# Side-chain swaps in a minibinder against nucleoid-associated protein AMK73_02170

The target is nucleoid-associated protein AMK73_02170 from Planctomycetota.

Target sequence: MRGFPGMEDLGGLLKTAQKQMKEMQRRMHEVEDELRERAVEGSAGGGMVKVVFNGLQEPLDVKIDPAVLQEEGPEFLQEMILAALRQGLKKSQELAEAERSKVTGKLGLPGLEGLF

Starting binder sequence: SSSSRVRRRRRRDLKELVDNAFEAGIEIIDILTKIVEEAEEREEEDEEEKERIKERIKKILKIVLKILIKGFLLLA

Structure prediction before any mutation:
């Protein structure tokens, strides 16, 4: 019925590309939502200081064992808080990178590789 | 330091920009699809013209995909 060889193939390619772009956009939004709801923990001093971040590098909680307030000066506590923050932030960044890489690794567009 | 609020705003702005680029890219592909459909409905069989249109559309598609993939990778 349609008499344009190659034009019908191009129409199929365009529809496939559009479908993949919509899927990629959807996956991008899903990863953002998942990262917001996940949590990682940084700690220091054997667990005496704990800091919780989500996957978007937002701090959610801090817990300090009262024992550290009785036994050490403020400079030691400050060092532990900083260490816990650094660890927690690093874990959050690694989580985000891992989850985003899964979406990027799935961006195979069959039939479009010859176009690059 | 006081830079954490700036990093959060920059990521939000970048995400919005990338999201808008995807919407624009999807619309561009929709337009290209309509052009192909209109070309398929013509009875004239100028094969050279059809090949030229095909190559132009492929080139535009490559540019759109490159921009979107690059934009998405910037979020990482």

All structures and effects are computed by comparing predicted interfaces, and none is measured.

## Serine 4 to isoleucine, lysine 58 to valine, phenylalanine 72 to tyrosine

In the binder's first helix, Ser4 has no lasting target contact. In its second, Lys58 meets target Leu10, and Phe72 rests against target Met28, Val103 and Thr104.

Predicted binding is improved, and this variant becomes the parent sequence. Ile4 stays clear of the target and Val58 only grazes it, while Tyr72 adds target Met24 and Arg100. A ring with a polar tip may suit this mixed surface, though no swap is isolated.

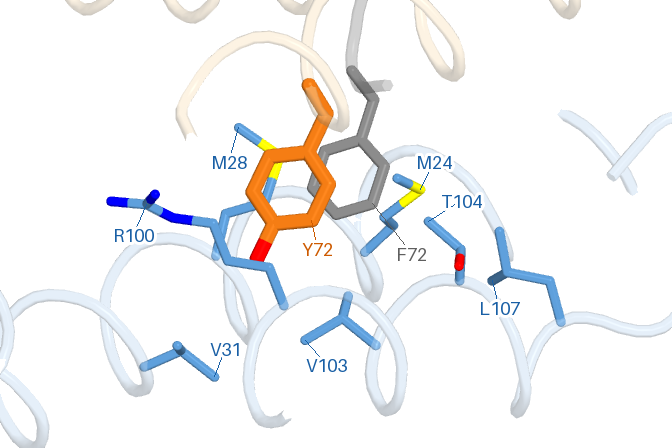
Phenylalanine 72 to tyrosine near target Met24, Met28 and Arg100, with the old side chain gray, the new orange and target residues blue. In every panel, a dashed line is a polar contact in that particular model; the discussion ignores those that don't recur across predictions.

## Alanine 39 to leucine, leucine 65 to tyrosine

Binder Ala39, in the first helix, touches target Met7; Leu65, in the second, touches target Met21 and Leu115.

Predicted binding is essentially unchanged, so the parent sequence stays. Tyr65 spreads over target Ala17, Met21, Leu107 and Leu109 and hydrogen-bonds to Gln20. Binder positions 36, 39 and 40 lose target Met7, which may cancel that gain.

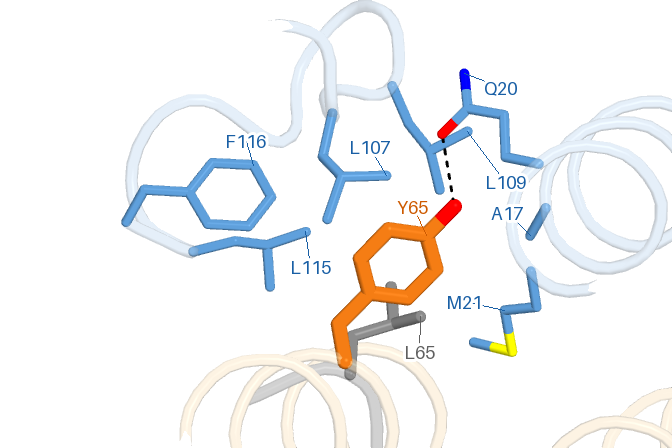
Leucine 65 to tyrosine near target Gln20, Met21 and Leu109.

## Aspartate 19 to asparagine, leucine 68 to isoleucine, isoleucine 69 to methionine

Binder Asp19, in the first helix, hydrogen-bonds to target Gln25 and His29. In the second, Leu68 brushes target Met21, and Ile69 contacts target Met24, Thr104 and Phe116.

The variant scores below the parent sequence and is dropped. Ile68 and Met69 keep the same partners, but Asn19 loses the hydrogen bonds, perhaps because a neutral amide is a weaker acceptor than a carboxylate.

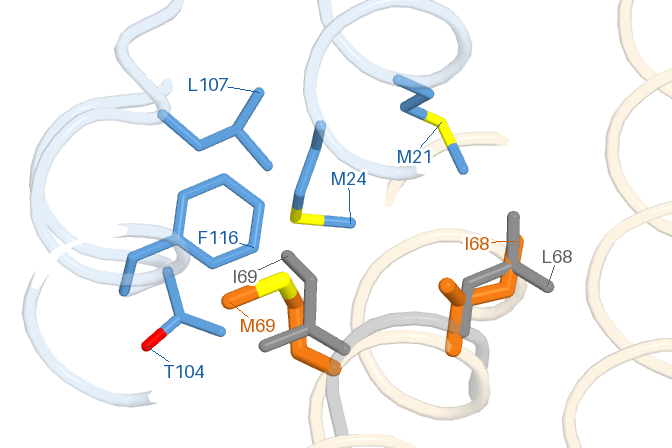
Leucine 68 to isoleucine and isoleucine 69 to methionine near target Met21, Met24 and Phe116.

## Glutamate 40 to asparagine, lysine 54 to leucine

Binder Glu40, late in the first helix, contacts target Met7 and hydrogen-bonds to the backbone of target Glu8. Lys54, in the second, lies along target Gly6, Met7 and Leu10.

This variant is far less likely to bind, by the model, and is discarded. No reliable arrangement emerges; shortening both side chains may loosen the hold on the target's N-terminal end.

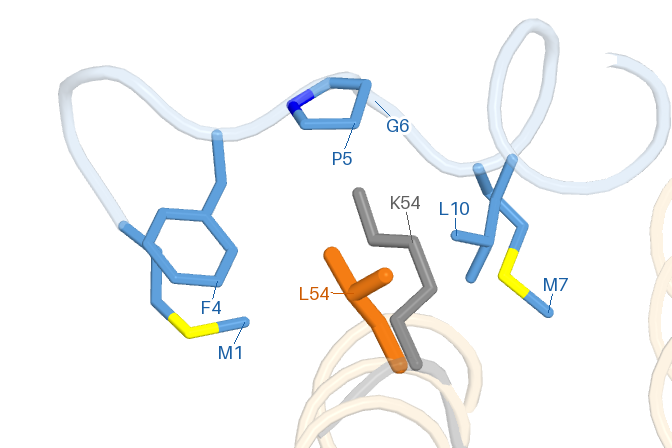
Lysine 54 to leucine near target Gly6, Met7 and Leu10.

## Threonine 33 to arginine, lysine 54 to alanine, lysine 66 to arginine

Binder Thr33, in the first helix, touches target Lys15. In the second, Lys54 borders target Gly6, Met7 and Leu10, and Lys66 meets target Leu115.

The variant scores level with the parent sequence, which is retained. Ala54 meets target Phe4 instead, and Arg66 makes only faint contact. Arg33 hydrogen-bonds to target Gln18, but binder Glu37 loses its salt bridge to target Lys15, possibly an even trade.

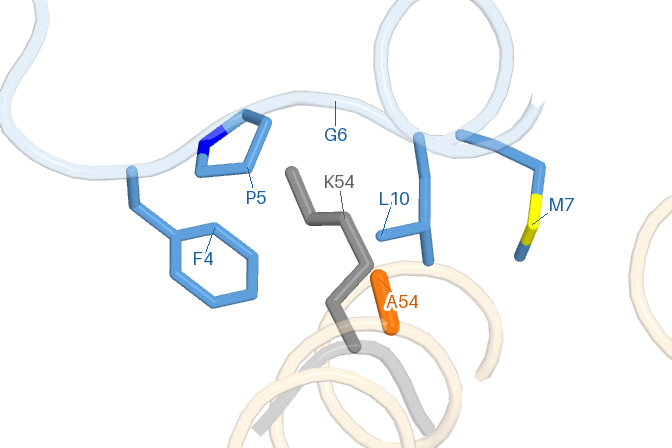
Lysine 54 to alanine near target Phe4, Met7 and Leu10.

## Phenylalanine 22 to asparagine, isoleucine 29 to leucine

Within the binder's first helix, Phe22 covers target Met24, Gln25 and Met28, and Ile29 contacts target Leu14, Ala17 and Gln18.

The pair is expected to reduce affinity and is not kept. Asn22 hydrogen-bonds to target Gln25 and the Met21 backbone, while Leu29 trades target Leu14 for Met21. The new bonds may not repay the lost nonpolar contact.

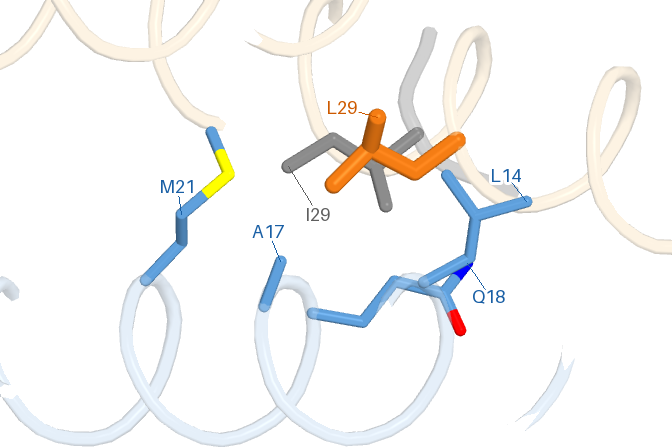
Isoleucine 29 to leucine near target Leu14, Gln18 and Met21.

## Phenylalanine 22 to leucine, aspartate 30 to tyrosine, leucine 32 to methionine, lysine 54 to phenylalanine

Along the binder's first helix, Phe22 covers target Met24, Gln25 and Met28, Asp30 skims target Gln18, and Leu32 meets target Leu14. Lys54 adjoins target Gly6, Met7 and Leu10.

Predicted binding is sharply reduced, and the parent sequence stands. The complex is too uncertain for contacts to explain the loss.

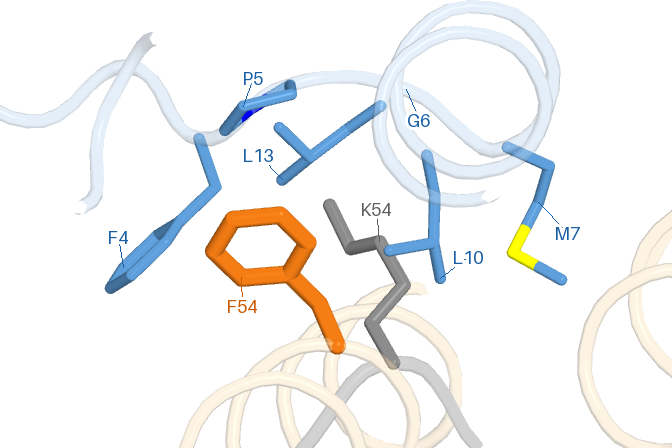
Lysine 54 to phenylalanine near target Phe4, Met7 and Leu10.

## Aspartate 30 to asparagine, leucine 65 to phenylalanine

Binder Asp30 lightly touches target Gln18, and binder Leu65 sits against target Met21 and Leu115.

The swaps are computed to be neutral and are not adopted. Asn30 hydrogen-bonds to target Gln18, and Phe65 adds target Ala17, Leu109 and Phe116. Lost backbone hydrogen bonds at binder Asp19 and Ile26 may offset these gains.

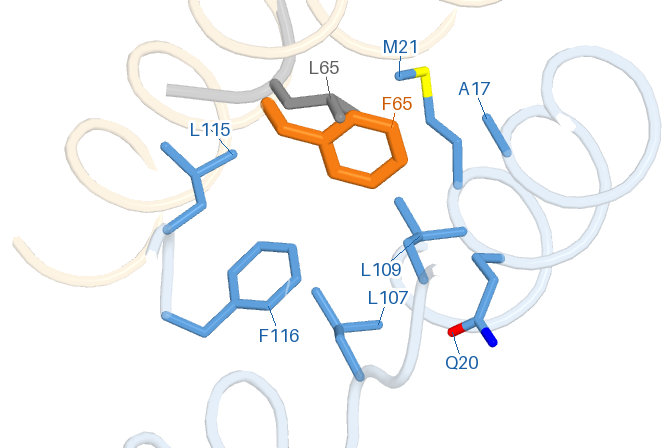
Leucine 65 to phenylalanine near target Met21, Leu109 and Phe116.

## Isoleucine 57 to arginine, lysine 62 to arginine, leucine 75 to phenylalanine

In the binder's second helix, Ile57 contacts target Leu10 and Leu14, and Lys62 touches target Leu112. Leu75, in the tail, makes a backbone hydrogen bond with target Arg100.

The variant scores far below the parent sequence and is set aside, with no dependable pose. Burying the charge of Arg57 among target leucines is a plausible cause, though not an isolated one.

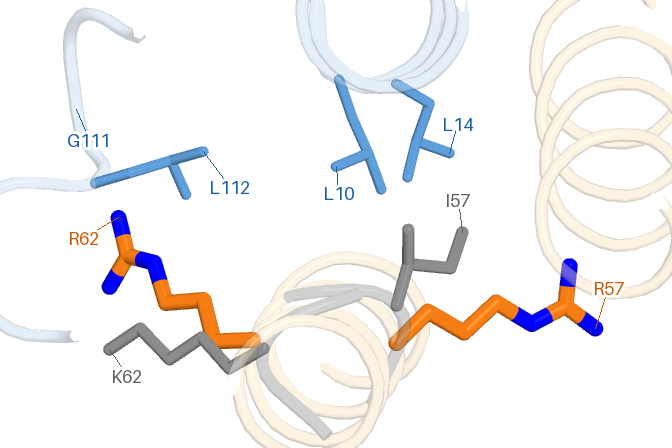
Isoleucine 57 to arginine and lysine 62 to arginine near target Leu10, Leu14 and Leu112.

## Leucine 32 to isoleucine, alanine 39 to glycine, lysine 54 to alanine, tyrosine 72 to histidine

Binder Leu32 touches target Leu14, while Ala39 and Lys54 both meet target Met7. Binder Tyr72 lies among target Met24, Met28, Arg100, Val103 and Thr104.

The combination is computed to be strongly unfavorable and is abandoned. The model cannot place the binder with confidence. Ala54 is tolerated in an earlier variant, so suspicion falls on the others, notably helix-weakening Gly39 and the smaller, more polar His72.

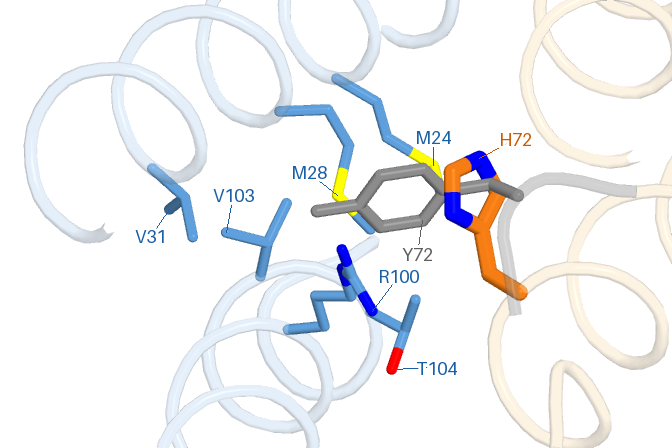
Tyrosine 72 to histidine near target Met24, Met28 and Val103.

## Phenylalanine 22 to tyrosine, isoleucine 29 to leucine

Binder Phe22 lies over target Met24, Gln25 and Met28, and binder Ile29 reaches target Leu14, Ala17 and Gln18.

Predicted binding is reduced, leaving the parent sequence in place. Tyr22 hydrogen-bonds to the target Met21 backbone but gives up Met28, and Leu29 again loses target Leu14. Leu29 accompanies both Asn22 and Tyr22, so it could underlie both declines.

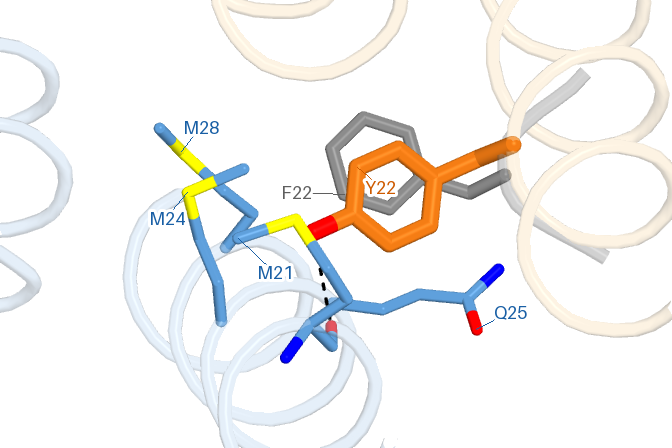
Phenylalanine 22 to tyrosine near target Met21, Gln25 and Met28.

## Lysine 54 to leucine, leucine 61 to tyrosine

In the binder's second helix, Lys54 flanks target Gly6, Met7 and Leu10, and Leu61 nestles among target Leu13, Leu14 and Leu112.

The variant is less likely to bind, by the model, and is not carried forward. Leu54 keeps the same partners, and Tyr61 hydrogen-bonds to the target Pro110 backbone. Binder Leu32 and Val36 lose target Leu14, suggesting that the ring crowds this leucine cluster.

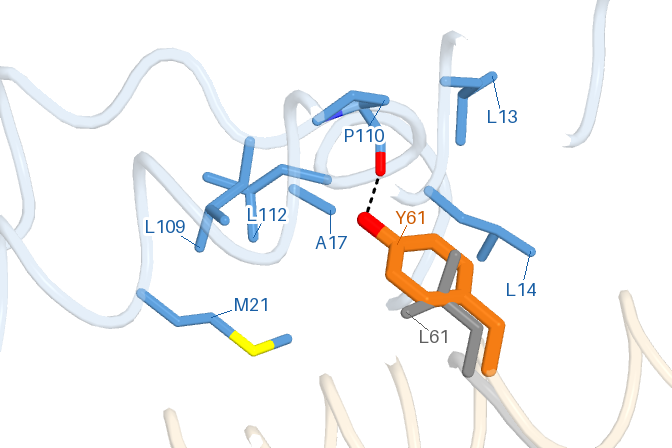
Leucine 61 to tyrosine near target Leu13, Leu14 and Pro110.

## Arginine 8 to alanine, arginine 12 to lysine, leucine 65 to valine, isoleucine 69 to valine

Binder Arg8 and Arg12, early in the first helix, have no persistent target partners. Binder Leu65 touches target Met21 and Leu115, and Ile69 meets target Met24, Thr104 and Phe116.

These swaps are expected to enhance affinity and together form the new parent sequence. Ala8 and Lys12 remain out of contact. Both valines touch target Met21, as binder Phe22 now does. Smaller side chains may let the helices settle closer, although no swap is tested alone.

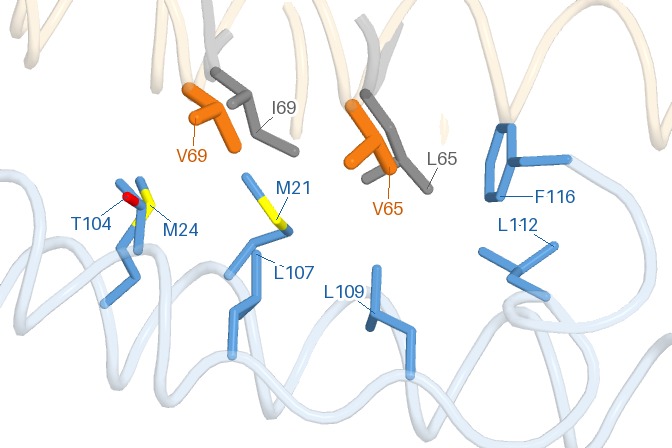
Leucine 65 to valine and isoleucine 69 to valine near target Met21, Met24 and Leu109.

## Glycine 25 to alanine, glutamate 40 to lysine

In the binder's first helix, Gly25 has no regular target contact, and Glu40 touches target Met7 and hydrogen-bonds to the target Glu8 backbone.

The variant scores below the parent sequence and is dropped. Ala25 grazes target Met21. Lys40 keeps both neighbors but loses the hydrogen bond and forms no salt bridge, so the charge reversal appears to bring no compensation.

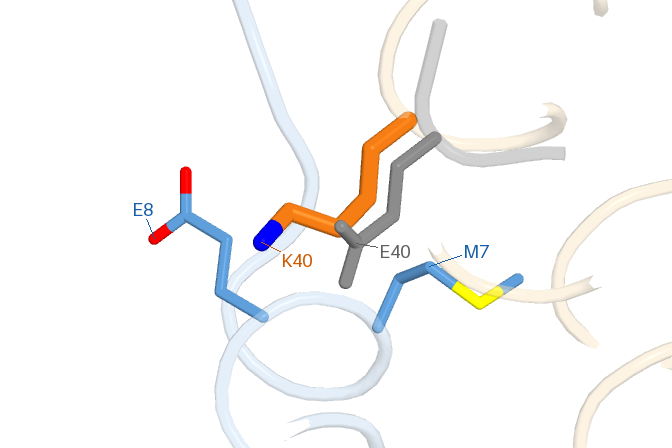
Glutamate 40 to lysine near target Met7 and Glu8.

## Phenylalanine 22 to valine, valine 36 to phenylalanine, valine 65 to tyrosine

Binder Phe22 contacts target Met21, Lys22 and Gln25; binder Val36 meets target Met7, Leu10 and Leu14; and binder Val65 touches target Met21 and Leu109.

A large drop in affinity is predicted, so the parent sequence stays. The binder shifts: Val22 retains only target Gln25, Phe36 presses against target Gly11, and Tyr65 again hydrogen-bonds to target Gln20. Since Tyr65 is tolerated earlier, lost bulk at 22 or added bulk at 36 seems likelier to be responsible.

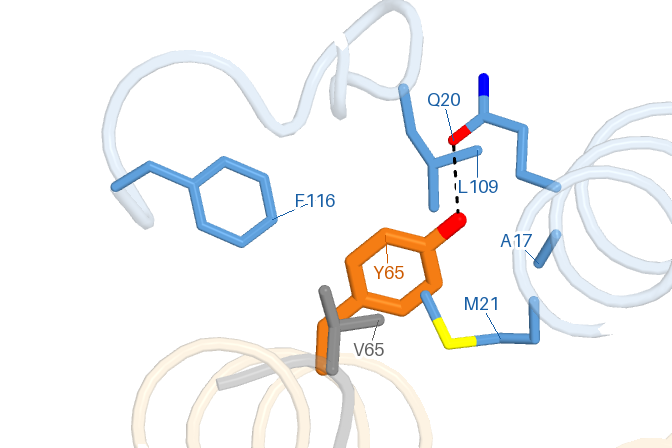
Valine 65 to tyrosine near target Gln20, Met21 and Phe116.

## Isoleucine 53 to phenylalanine, lysine 54 to tryptophan, alanine 76 to arginine

In the binder's second helix, Ile53 brushes target Met7, and Lys54 lines target Gly6, Met7 and Leu10. The binder's terminal Ala76 touches target Glu97.

The set is computed to be unfavorable and is not kept. Both rings reach only target Leu10. Arg76 forms a salt bridge with target Glu32, but binder Leu75 loses its backbone hydrogen bond with target Arg100. Weaker anchoring at both ends may outweigh the new charge pairing.

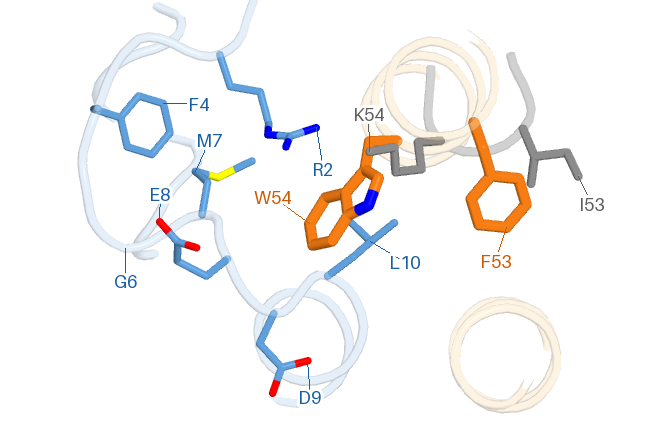
Isoleucine 53 to phenylalanine and lysine 54 to tryptophan near target Met7 and Leu10.

## Arginine 11 to leucine, lysine 54 to alanine

Binder Arg11, in the first helix, skims the target loop at Leu56 and Gln57. Binder Lys54 runs beside target Gly6, Met7 and Leu10.

Predicted binding is reduced, and the parent sequence is retained. Leu11 loses the loop, and Ala54 makes only glancing contacts. Given the earlier neutral variant containing Ala54, losing the long, polar Arg11 may matter more.

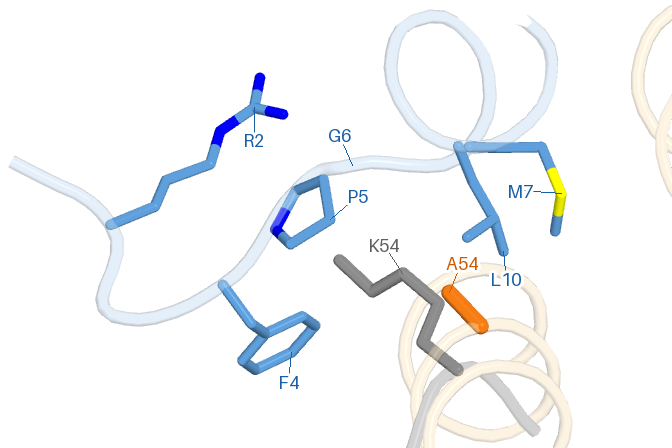
Lysine 54 to alanine near target Phe4, Pro5, Met7 and Leu10.

## Valine 36 to serine, alanine 76 to proline

Binder Val36 contacts target Met7, Leu10 and Leu14, and Ala76, at the binder's tip, meets target Glu97.

This variant is more likely to bind, by the model, and becomes the parent sequence. Ser36 keeps only target Leu10, while Pro76 makes a backbone hydrogen bond with target Arg100. Proline may steady the tail, but the contacts, several of them lost around target Met7, do not clearly explain the gain.

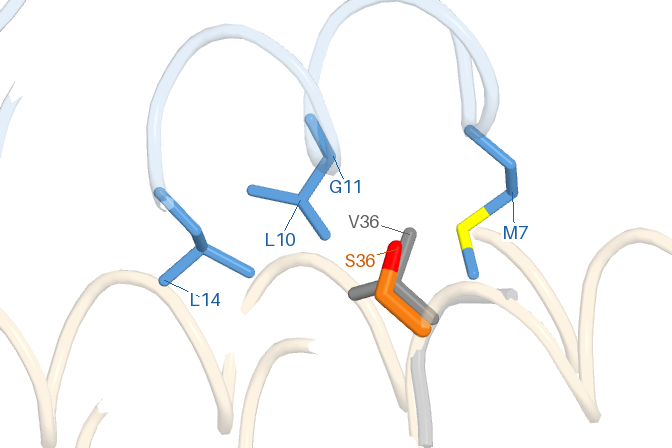
Valine 36 to serine near target Met7, Leu10 and Leu14.

## Alanine 21 to leucine, threonine 33 to isoleucine, glutamate 51 to glutamine

In the binder's first helix, Ala21 has no stable target contact, and Thr33 touches target Leu14 and Lys15. Glu51, in the second, grazes target Phe4.

Predicted binding is effectively unchanged, and the swaps are not adopted. Ile33 keeps the same partners, while Leu21 and Gln51 lie clear of the target, which probably explains the lack of effect.

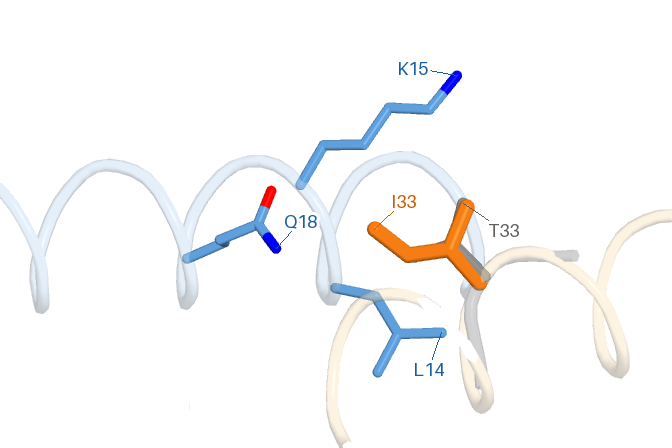
Threonine 33 to isoleucine near target Leu14, Lys15 and Gln18.

## The resulting design

The best design carries Ile4, Ala8, Lys12, Ser36, Val58, Val65, Val69, Tyr72 and Pro76. It scores far above the starting binder, with a confidently predicted interface.

Final binder sequence: SSSIRVRARRRKDLKELVDNAFEAGIEIIDILTKISEEAEEREEEDEEEKERIKERIVKILKIVVKILVKGYLLLP

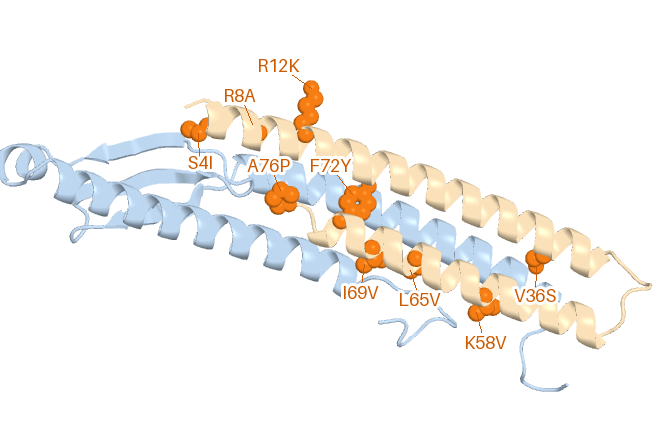
The final complex, with the target pale blue, the binder pale orange and side chains that differ from the start as orange spheres.

## What the target wants from a binder

The predictions favor two helices laid along the target's nonpolar stripe of Leu10, Leu14, Met21, Met24 and Met28. Aliphatic binder residues Ile29, Leu32, Ile57 and Leu61 surround target Leu14. Compact valines at binder positions 65 and 69 suit target Met21, whereas rings at 65 add contacts without predicted benefit. The favored aromatics are binder Phe22 and Tyr72, beside target Met24 and Gln25.

At the margins, the model favors binder Arg11 at the target Leu56 loop, Asp19 at target His29, Glu40 and Lys54 near the target's N-terminus, and a tail whose backbone meets target Arg100. Binder position 36 appears to do best small.

Although the swaps are tested only in groups, the predictions argue against charge at binder position 57, rings at 36, 54 or 61, histidine at 72, and replacing Phe22 or Ile29.